# Substitutions in a nanobody against a PepSY domain-containing protein

The target is a PepSY domain-containing protein from Methyloceanibacter.

Target sequence: MRILITAFALMFAMTTASFATDEALTEEQVEGVQTAIKAMGCTVEDTDIEMEKSGYEAEDVVCEDDVQYDVYLDKDFKVTNKVKED

Starting nanobody, numbered sequentially along the chain: QVQLQESGGGLVQAGGSLRLSCAASERLSSINAVGWFRQGPGKEREFAAAIWPDVDFTYYADSVKGRFTISRDNDKNTVYLQMNSLKPDDTAVYYCAALVDAGYGNIYEEDGYDYWGQGTQVTVSS

The two are predicted to dock like this:
Amino acid sequence: MRILITAFALMFAMTTASFATDEALTEEQVEGVQTAIKAMGCTVEDTDIEMEKSGYEAEDVVCEDDVQYDVYLDKDFKVTNKVKED
Amino acid sequence: QVQLQESGGGLVQAGGSLRLSCAASERLSSINAVGWFRQGPGKEREFAAAIWPDVDFTYYADSVKGRFTISRDNDKNTVYLQMNSLKPDDTAVYYCAALVDAGYGNIYEEDGYDYWGQGTQVTVSS
């Protein structure tokens, strides 16, 4: 009995993901996210901002209560959700 | 489980004001976001305003910005929508909604909210 078929299915899935480079964020994208986070009264490191399929994610966002959040934004830099860490 | 109850709707003449209330069965500190949506006659339900109660930060649809104000009173577990300079186009059933599960919500979209009130009718006559 042969199990040779499964390896090629995994390879097909990788071709769509492998060649979608995680492009470095532009200065405008970082500024857009930073402006939105600052408007909430919070702070985030530039290196904690990531591009996502539907916009951006800012990780380890710190607000006045010293609580950390993951903050999600759309492509227009509008905050769509925030999730308290741990 | 959060239960939400709207009140304060009614009939008002154009240019008038109303204040809607949304009373929650849980403390606002346990609710991630509260939103107001509205559905006019023959229209789809649309976003009007939202608040993050813990950071006291607010959002508005362009159609209501400058006329509507969302606010909260943590002691009463209540979120308010102050509606000023009302127009006939503001006629709708107004719903409050709560986002409690901080997973996958989008505060601008109705699918992002976990719990909904029954709605209160606002009618603005010309």

All structures and binding outcomes here are computed predictions, not experimental measurements.

## Round 1: Val55→Ile

Binding after Val55→Ile is predicted to be much stronger. In the binder's CDR2 loop, valine only grazes target Met40 and Lys82, whereas isoleucine packs against Lys82. Its extra carbon probably helps it reach the hydrocarbon stem of the lysine. Ile55 enters the working design.

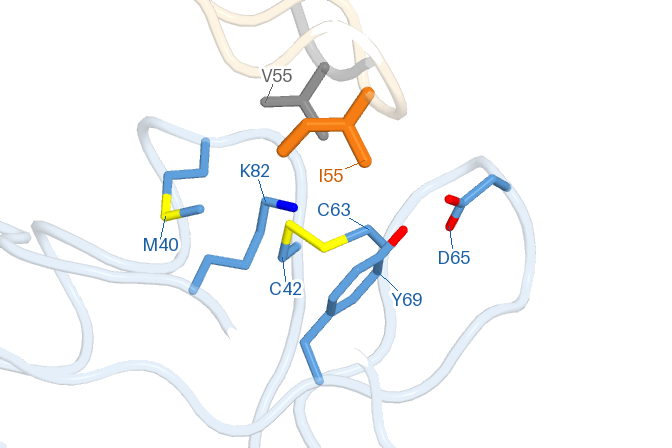
Val55→Ile near target Met40, Tyr69 and Lys82, with the old side chain gray, the new one orange and target residues blue. These views use one predicted model apiece and draw its polar contacts as dashes; the text goes by what most predictions agree on, which may be fewer bonds.

## Round 2: Asn32→Glu

If Asn32→Glu is engineered into CDR1, the target is expected to find the nanobody a far looser partner. Asparagine hydrogen-bonds to target Asn81 and the backbone of Lys82. Glutamate trades these bonds for a salt bridge with Lys82, while binder Trp52 gains packing on target Met40 and Val79. The charge pair apparently cannot replace a neutral amide that both donates and accepts hydrogen bonds. Asn32 stays.

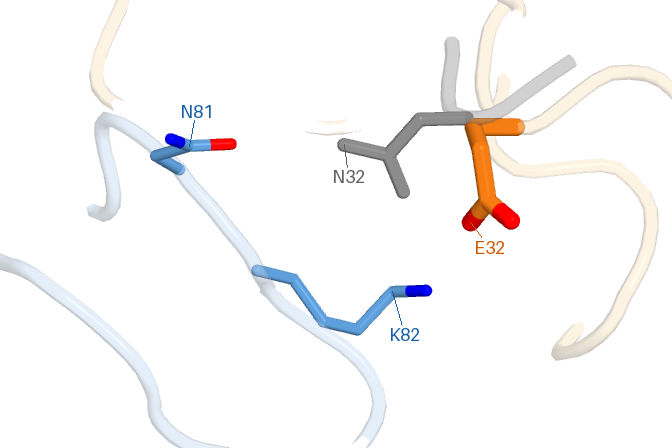
Asn32→Glu beside target Asn81 and Lys82.

## Round 3: Gly105→Glu

Against the working design, Gly105→Glu is computed to be far worse. This CDR3 glycine lightly touches target Thr80 and Asn81, while glutamate hydrogen-bonds to Asn81 through both backbone and side chain. Those contacts do not explain the loss, though the loop may need glycine's conformational freedom. Gly105 is retained.

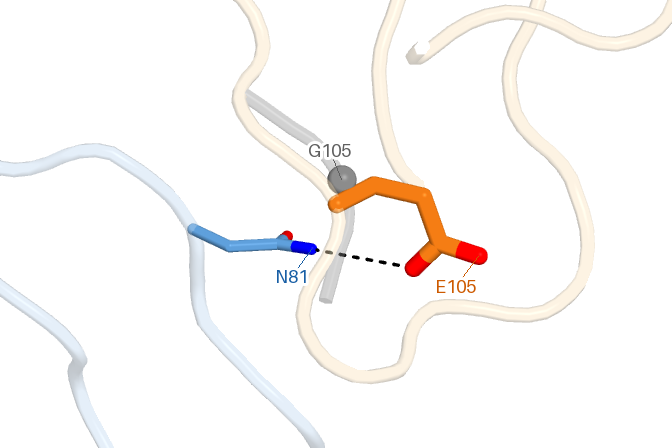
Gly105→Glu beside target Asn81.

## Round 4: Tyr59→Gly

Predicted binding after Tyr59→Gly is weaker. The tyrosine, in CDR2, only brushes target Met40 and Val79, and glycine makes no lasting contact. Binder Trp52 and Phe57 gain packing on Val79, so the cost may lie within the nanobody, where glycine could loosen the local structure. The substitution is dropped.

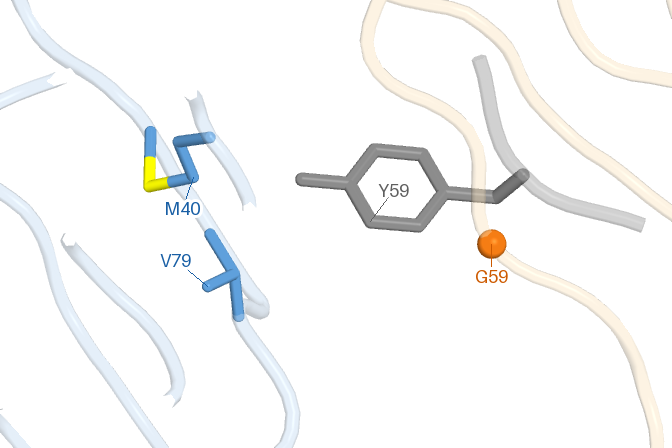
Tyr59→Gly near target Met40 and Val79.

## Round 5: Tyr59→Val

With Tyr59→Val, the target is predicted to find the nanobody a tighter partner. Valine also has no steady contact with the target. Binder Trp52 and Phe57 again pack on target Val79, although Trp52 loses its packing on Asn81. Removing the tyrosine ring plausibly lets these neighbors settle, while valine's branched side chain supports the backbone as glycine cannot. Val59 joins the working design.

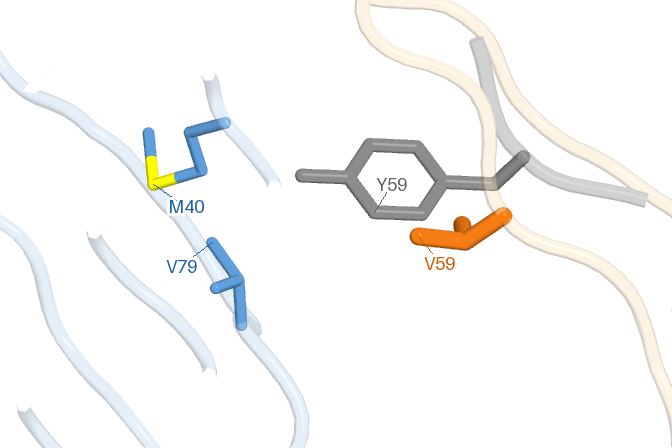
Tyr59→Val near target Met40 and Val79.

## Round 6: Tyr104→Ser

In the computed comparison, Tyr104→Ser is about equivalent to the working design. The CDR3 tyrosine skims target Tyr72 and Asn81, and serine skims only Asn81. Elsewhere, binder Ile55 gains contact with target Cys63, and binder Ala102 with Asn81 and Val83, but binder Asn32 loses a hydrogen bond to Lys82. These shifts may offset one another. Tyr104 remains.

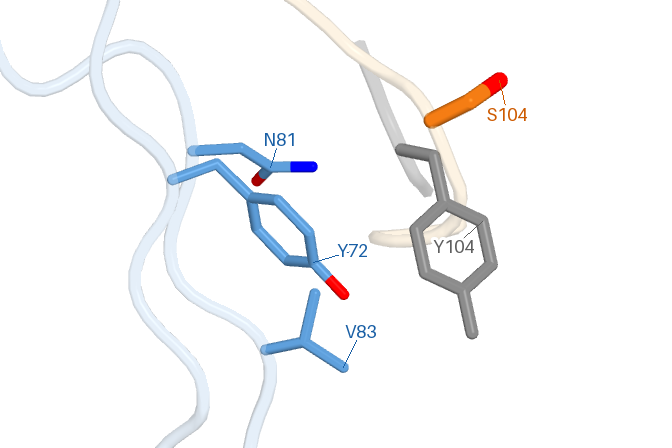
Tyr104→Ser near target Tyr72, Asn81 and Val83.

## Round 7: Phe57→Trp

Binding after Phe57→Trp is modelled as weaker. This CDR2 phenylalanine lies against target Ala39 and Met40, in a helix, and Val79, in a loop. Tryptophan keeps the latter two but exchanges packing on Ala39 for a hydrogen bond to its backbone. The larger ring seems to fit this nonpolar patch less well, and Phe57 is kept.

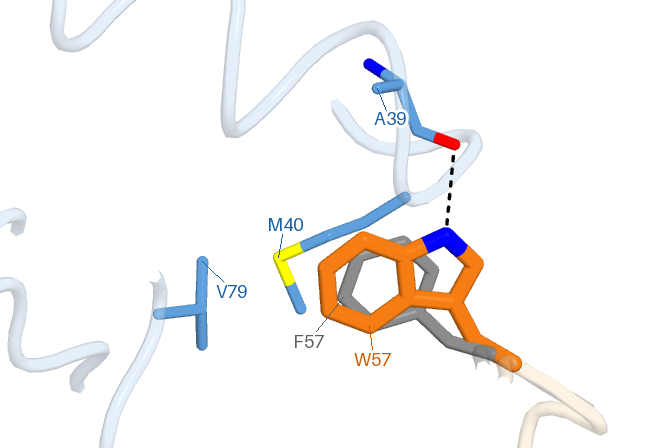
Phe57→Trp with target Ala39, Met40 and Val79.

## Round 8: Trp52→Phe

Engineering Trp52→Phe into CDR2 is expected to give the target a tighter partner. Tryptophan packs on target Val79 and Lys82, and phenylalanine packs on both and on Asn81 as well. The smaller ring probably sits more snugly against this stretch of the target. Phe52 is carried forward.

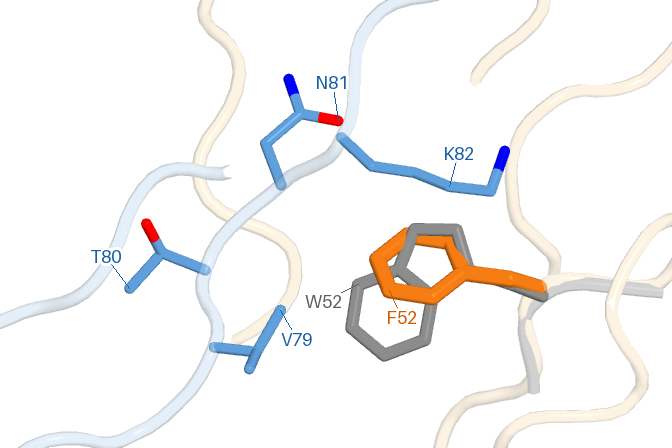
Trp52→Phe along target Val79, Thr80, Asn81 and Lys82.

## Round 9: Tyr104→Arg

Compared with the working design, Tyr104→Arg is predicted to be about equal. Tyrosine now rests against target Tyr72. Arginine preserves that contact and adds a salt bridge to target Glu52. Pairing charges means giving up some of their interactions with water, which may cancel the benefit. Tyr104 stays.

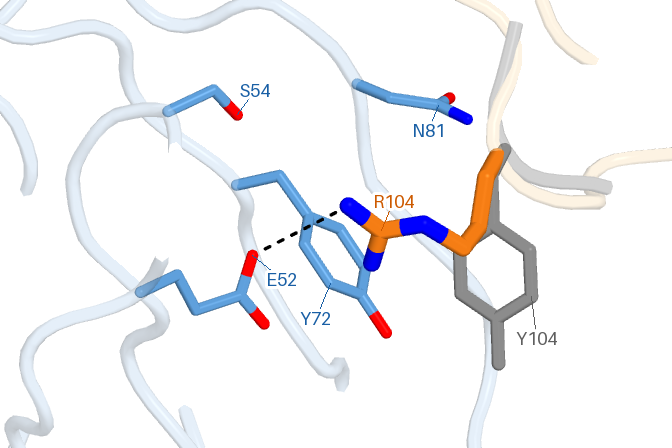
Tyr104→Arg near target Glu52, Tyr72 and Asn81.

## Round 10: Tyr104→Ser

Predicted binding after Tyr104→Ser, now in the presence of binder Phe52, is about the same. Serine gives up the packing on target Tyr72 and just grazes Asn81, while the backbone of binder Ala102 gains a hydrogen bond to Asn81. The ring appears dispensable, but the working design is left unchanged.

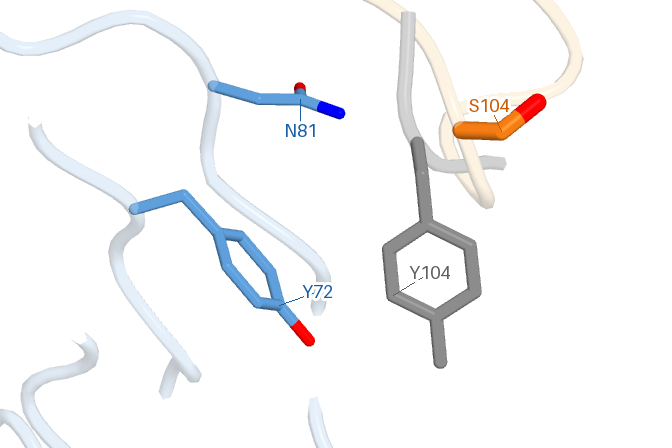
Tyr104→Ser near target Tyr72 and Asn81.

## Round 11: Ala102→Asn

If Ala102→Asn is introduced into CDR3, the target is expected to find an essentially unchanged partner. Alanine makes only glancing contact with target Val83, and asparagine has no persistent contact, so there is probably little to lose. Ala102 remains.

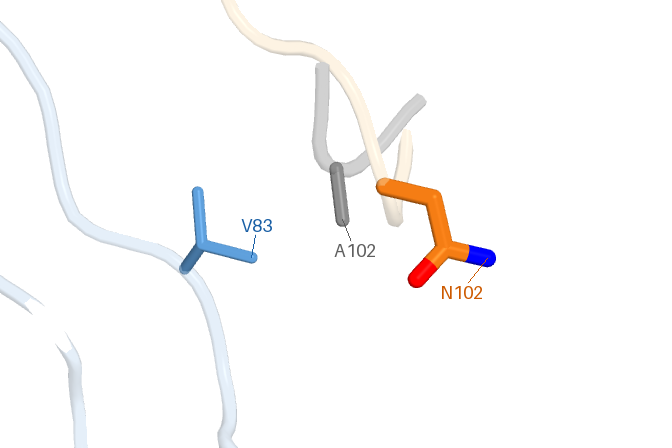
Ala102→Asn near target Val83.

## Round 12: Phe57→Ala

Measured by its computed outcome, Phe57→Ala is worse than the working design. Alanine still touches target Met40 but no longer reaches Ala39 or Val79. Binder Ile55 gains packing on target Cys63, and binder Asp54 loses its hydrogen bond to target Tyr69. Together with the tryptophan result, this suggests that phenylalanine is well sized for the patch, and it stays.

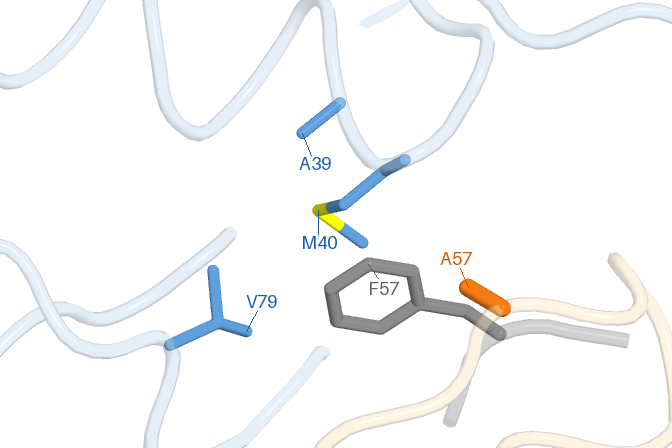
Phe57→Ala with target Ala39, Met40 and Val79.

## Round 13: Val59→Tyr

Binding after Val59→Tyr, which restores the starting residue, is predicted to be much weaker. Unlike valine, tyrosine packs on target Val79, and binder Tyr108 gains a hydrogen bond to that residue's backbone. However, the bond between binder Asp54 and target Tyr69 disappears. The bulky ring may disturb how CDR2 sits on the target. Val59 is retained.

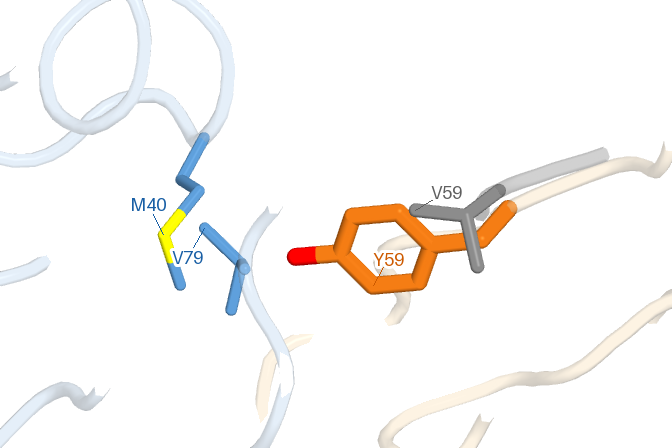
Val59→Tyr near target Met40 and Val79.

## Round 14: Asp56→Gly

With Asp56→Gly, the nanobody is modelled as a practically unchanged partner for the target. Neither residue makes steady contact from this CDR2 position, so the side chain and its charge seem to matter little. Asp56 stays.

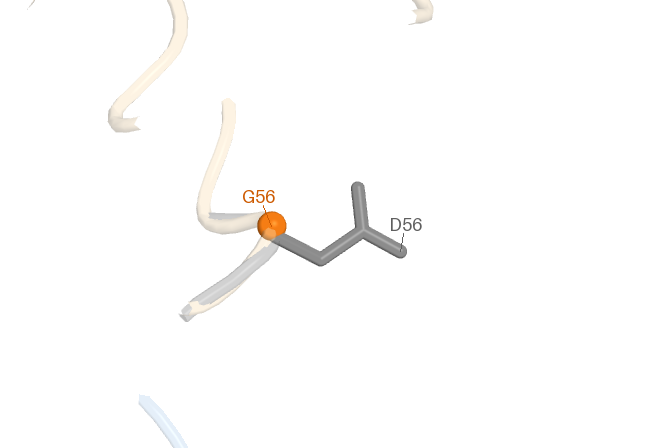
Asp56→Gly, with no target residue close enough to be drawn.

## Round 15: Asn106→Thr

Set beside the working design, Asn106→Thr is computed to be worse. Both residues pack on target Thr80 from CDR3. Binder Ile55 also gains contact with target Cys63, and binder Tyr108 a hydrogen bond to the Val79 backbone, so the contacts leave the decline unexplained. Threonine's branching may suit the loop's shape poorly. Asn106 is kept.

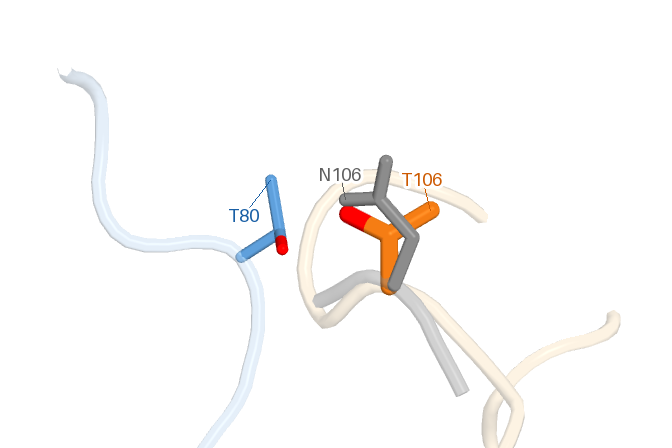
Asn106→Thr beside target Thr80.

## Round 16: Phe52→Tyr

Binding after Phe52→Tyr is expected to be much weaker. Tyrosine keeps the packing on target Val79 and Lys82 and hydrogen-bonds to the Val79 backbone, but loses the packing on Asn81. Accommodating the hydroxyl probably displaces the ring, consistent with the bulkier tryptophan also faring worse than phenylalanine. Phe52 remains.

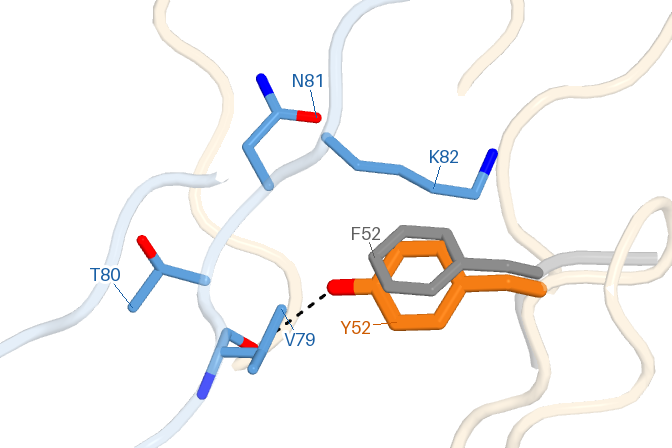
Phe52→Tyr along target Val79, Thr80, Asn81 and Lys82.

## Round 17: Asp54→Tyr

If Asp54→Tyr is built into CDR2, the target is predicted to find a far looser partner. Aspartate forms a salt bridge with target Lys82 and a hydrogen bond with Tyr69, despite lying near the like charge of Asp65. Tyrosine replaces these with packing on Asp65, and binder Ile55 gains contact with target Met40. The lost polar bonds seem to outweigh any relief from repulsion. Asp54 stays.

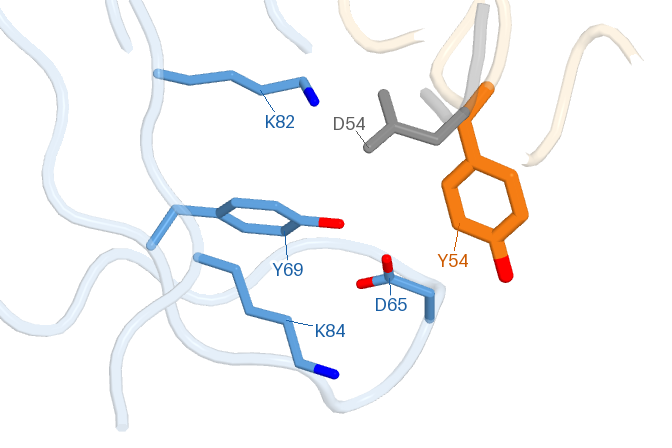
Asp54→Tyr among target Asp65, Tyr69, Lys82 and Lys84.

## The final design

The best design combines Val55→Ile, Tyr59→Val and Trp52→Phe. It is predicted to bind far better than the starting nanobody, and its interface is modelled with confidence.

Final sequence: QVQLQESGGGLVQAGGSLRLSCAASERLSSINAVGWFRQGPGKEREFAAAIFPDIDFTVYADSVKGRFTISRDNDKNTVYLQMNSLKPDDTAVYYCAALVDAGYGNIYEEDGYDYWGQGTQVTVSS

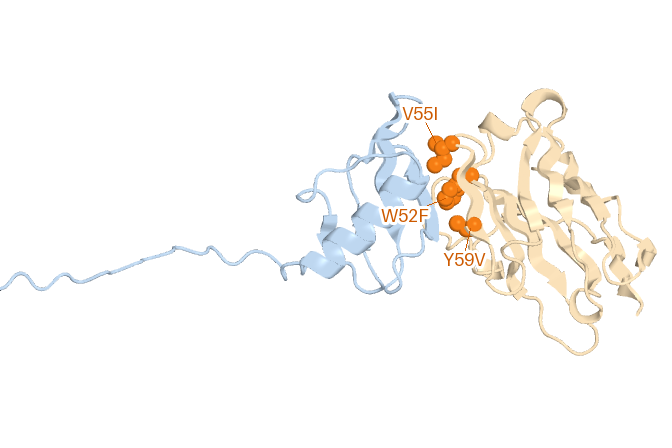
The final complex, with the target pale blue, the binder pale orange and side chains that differ from the start as orange spheres.

## What this target wants from a binder

The predicted interface centers on target residues Lys78 to Lys82. Around Lys82, the predictions favor a neutral amide at binder position 32, a carboxylate at 54 and isoleucine at 55, the last two also engaging target Tyr69. They favor phenylalanine at binder position 52, against target Val79, Asn81 and Lys82, and at 57, against Ala39, Met40 and Val79. Position 59 does best with a compact, branched side chain, even without touching the target.

In CDR3, the backbones of Gly103, Gly105 and Ile107 hydrogen-bond to target Asn81 or Thr80, while binder Asn106, Ile107 and Tyr108 pack on Thr80. The predictions favor keeping Gly105 and Asn106, whereas binder positions 56, 102 and 104 tolerate the substitutions tried.

The predictions argue against glutamate at binder positions 32 and 105, rings larger than phenylalanine at 52 and 57, alanine at 57, tyrosine at 54 and 59, and glycine at 59. Overall, they favor a close fit and the existing polar bonds over a new hydrogen bond or salt bridge gained at their expense.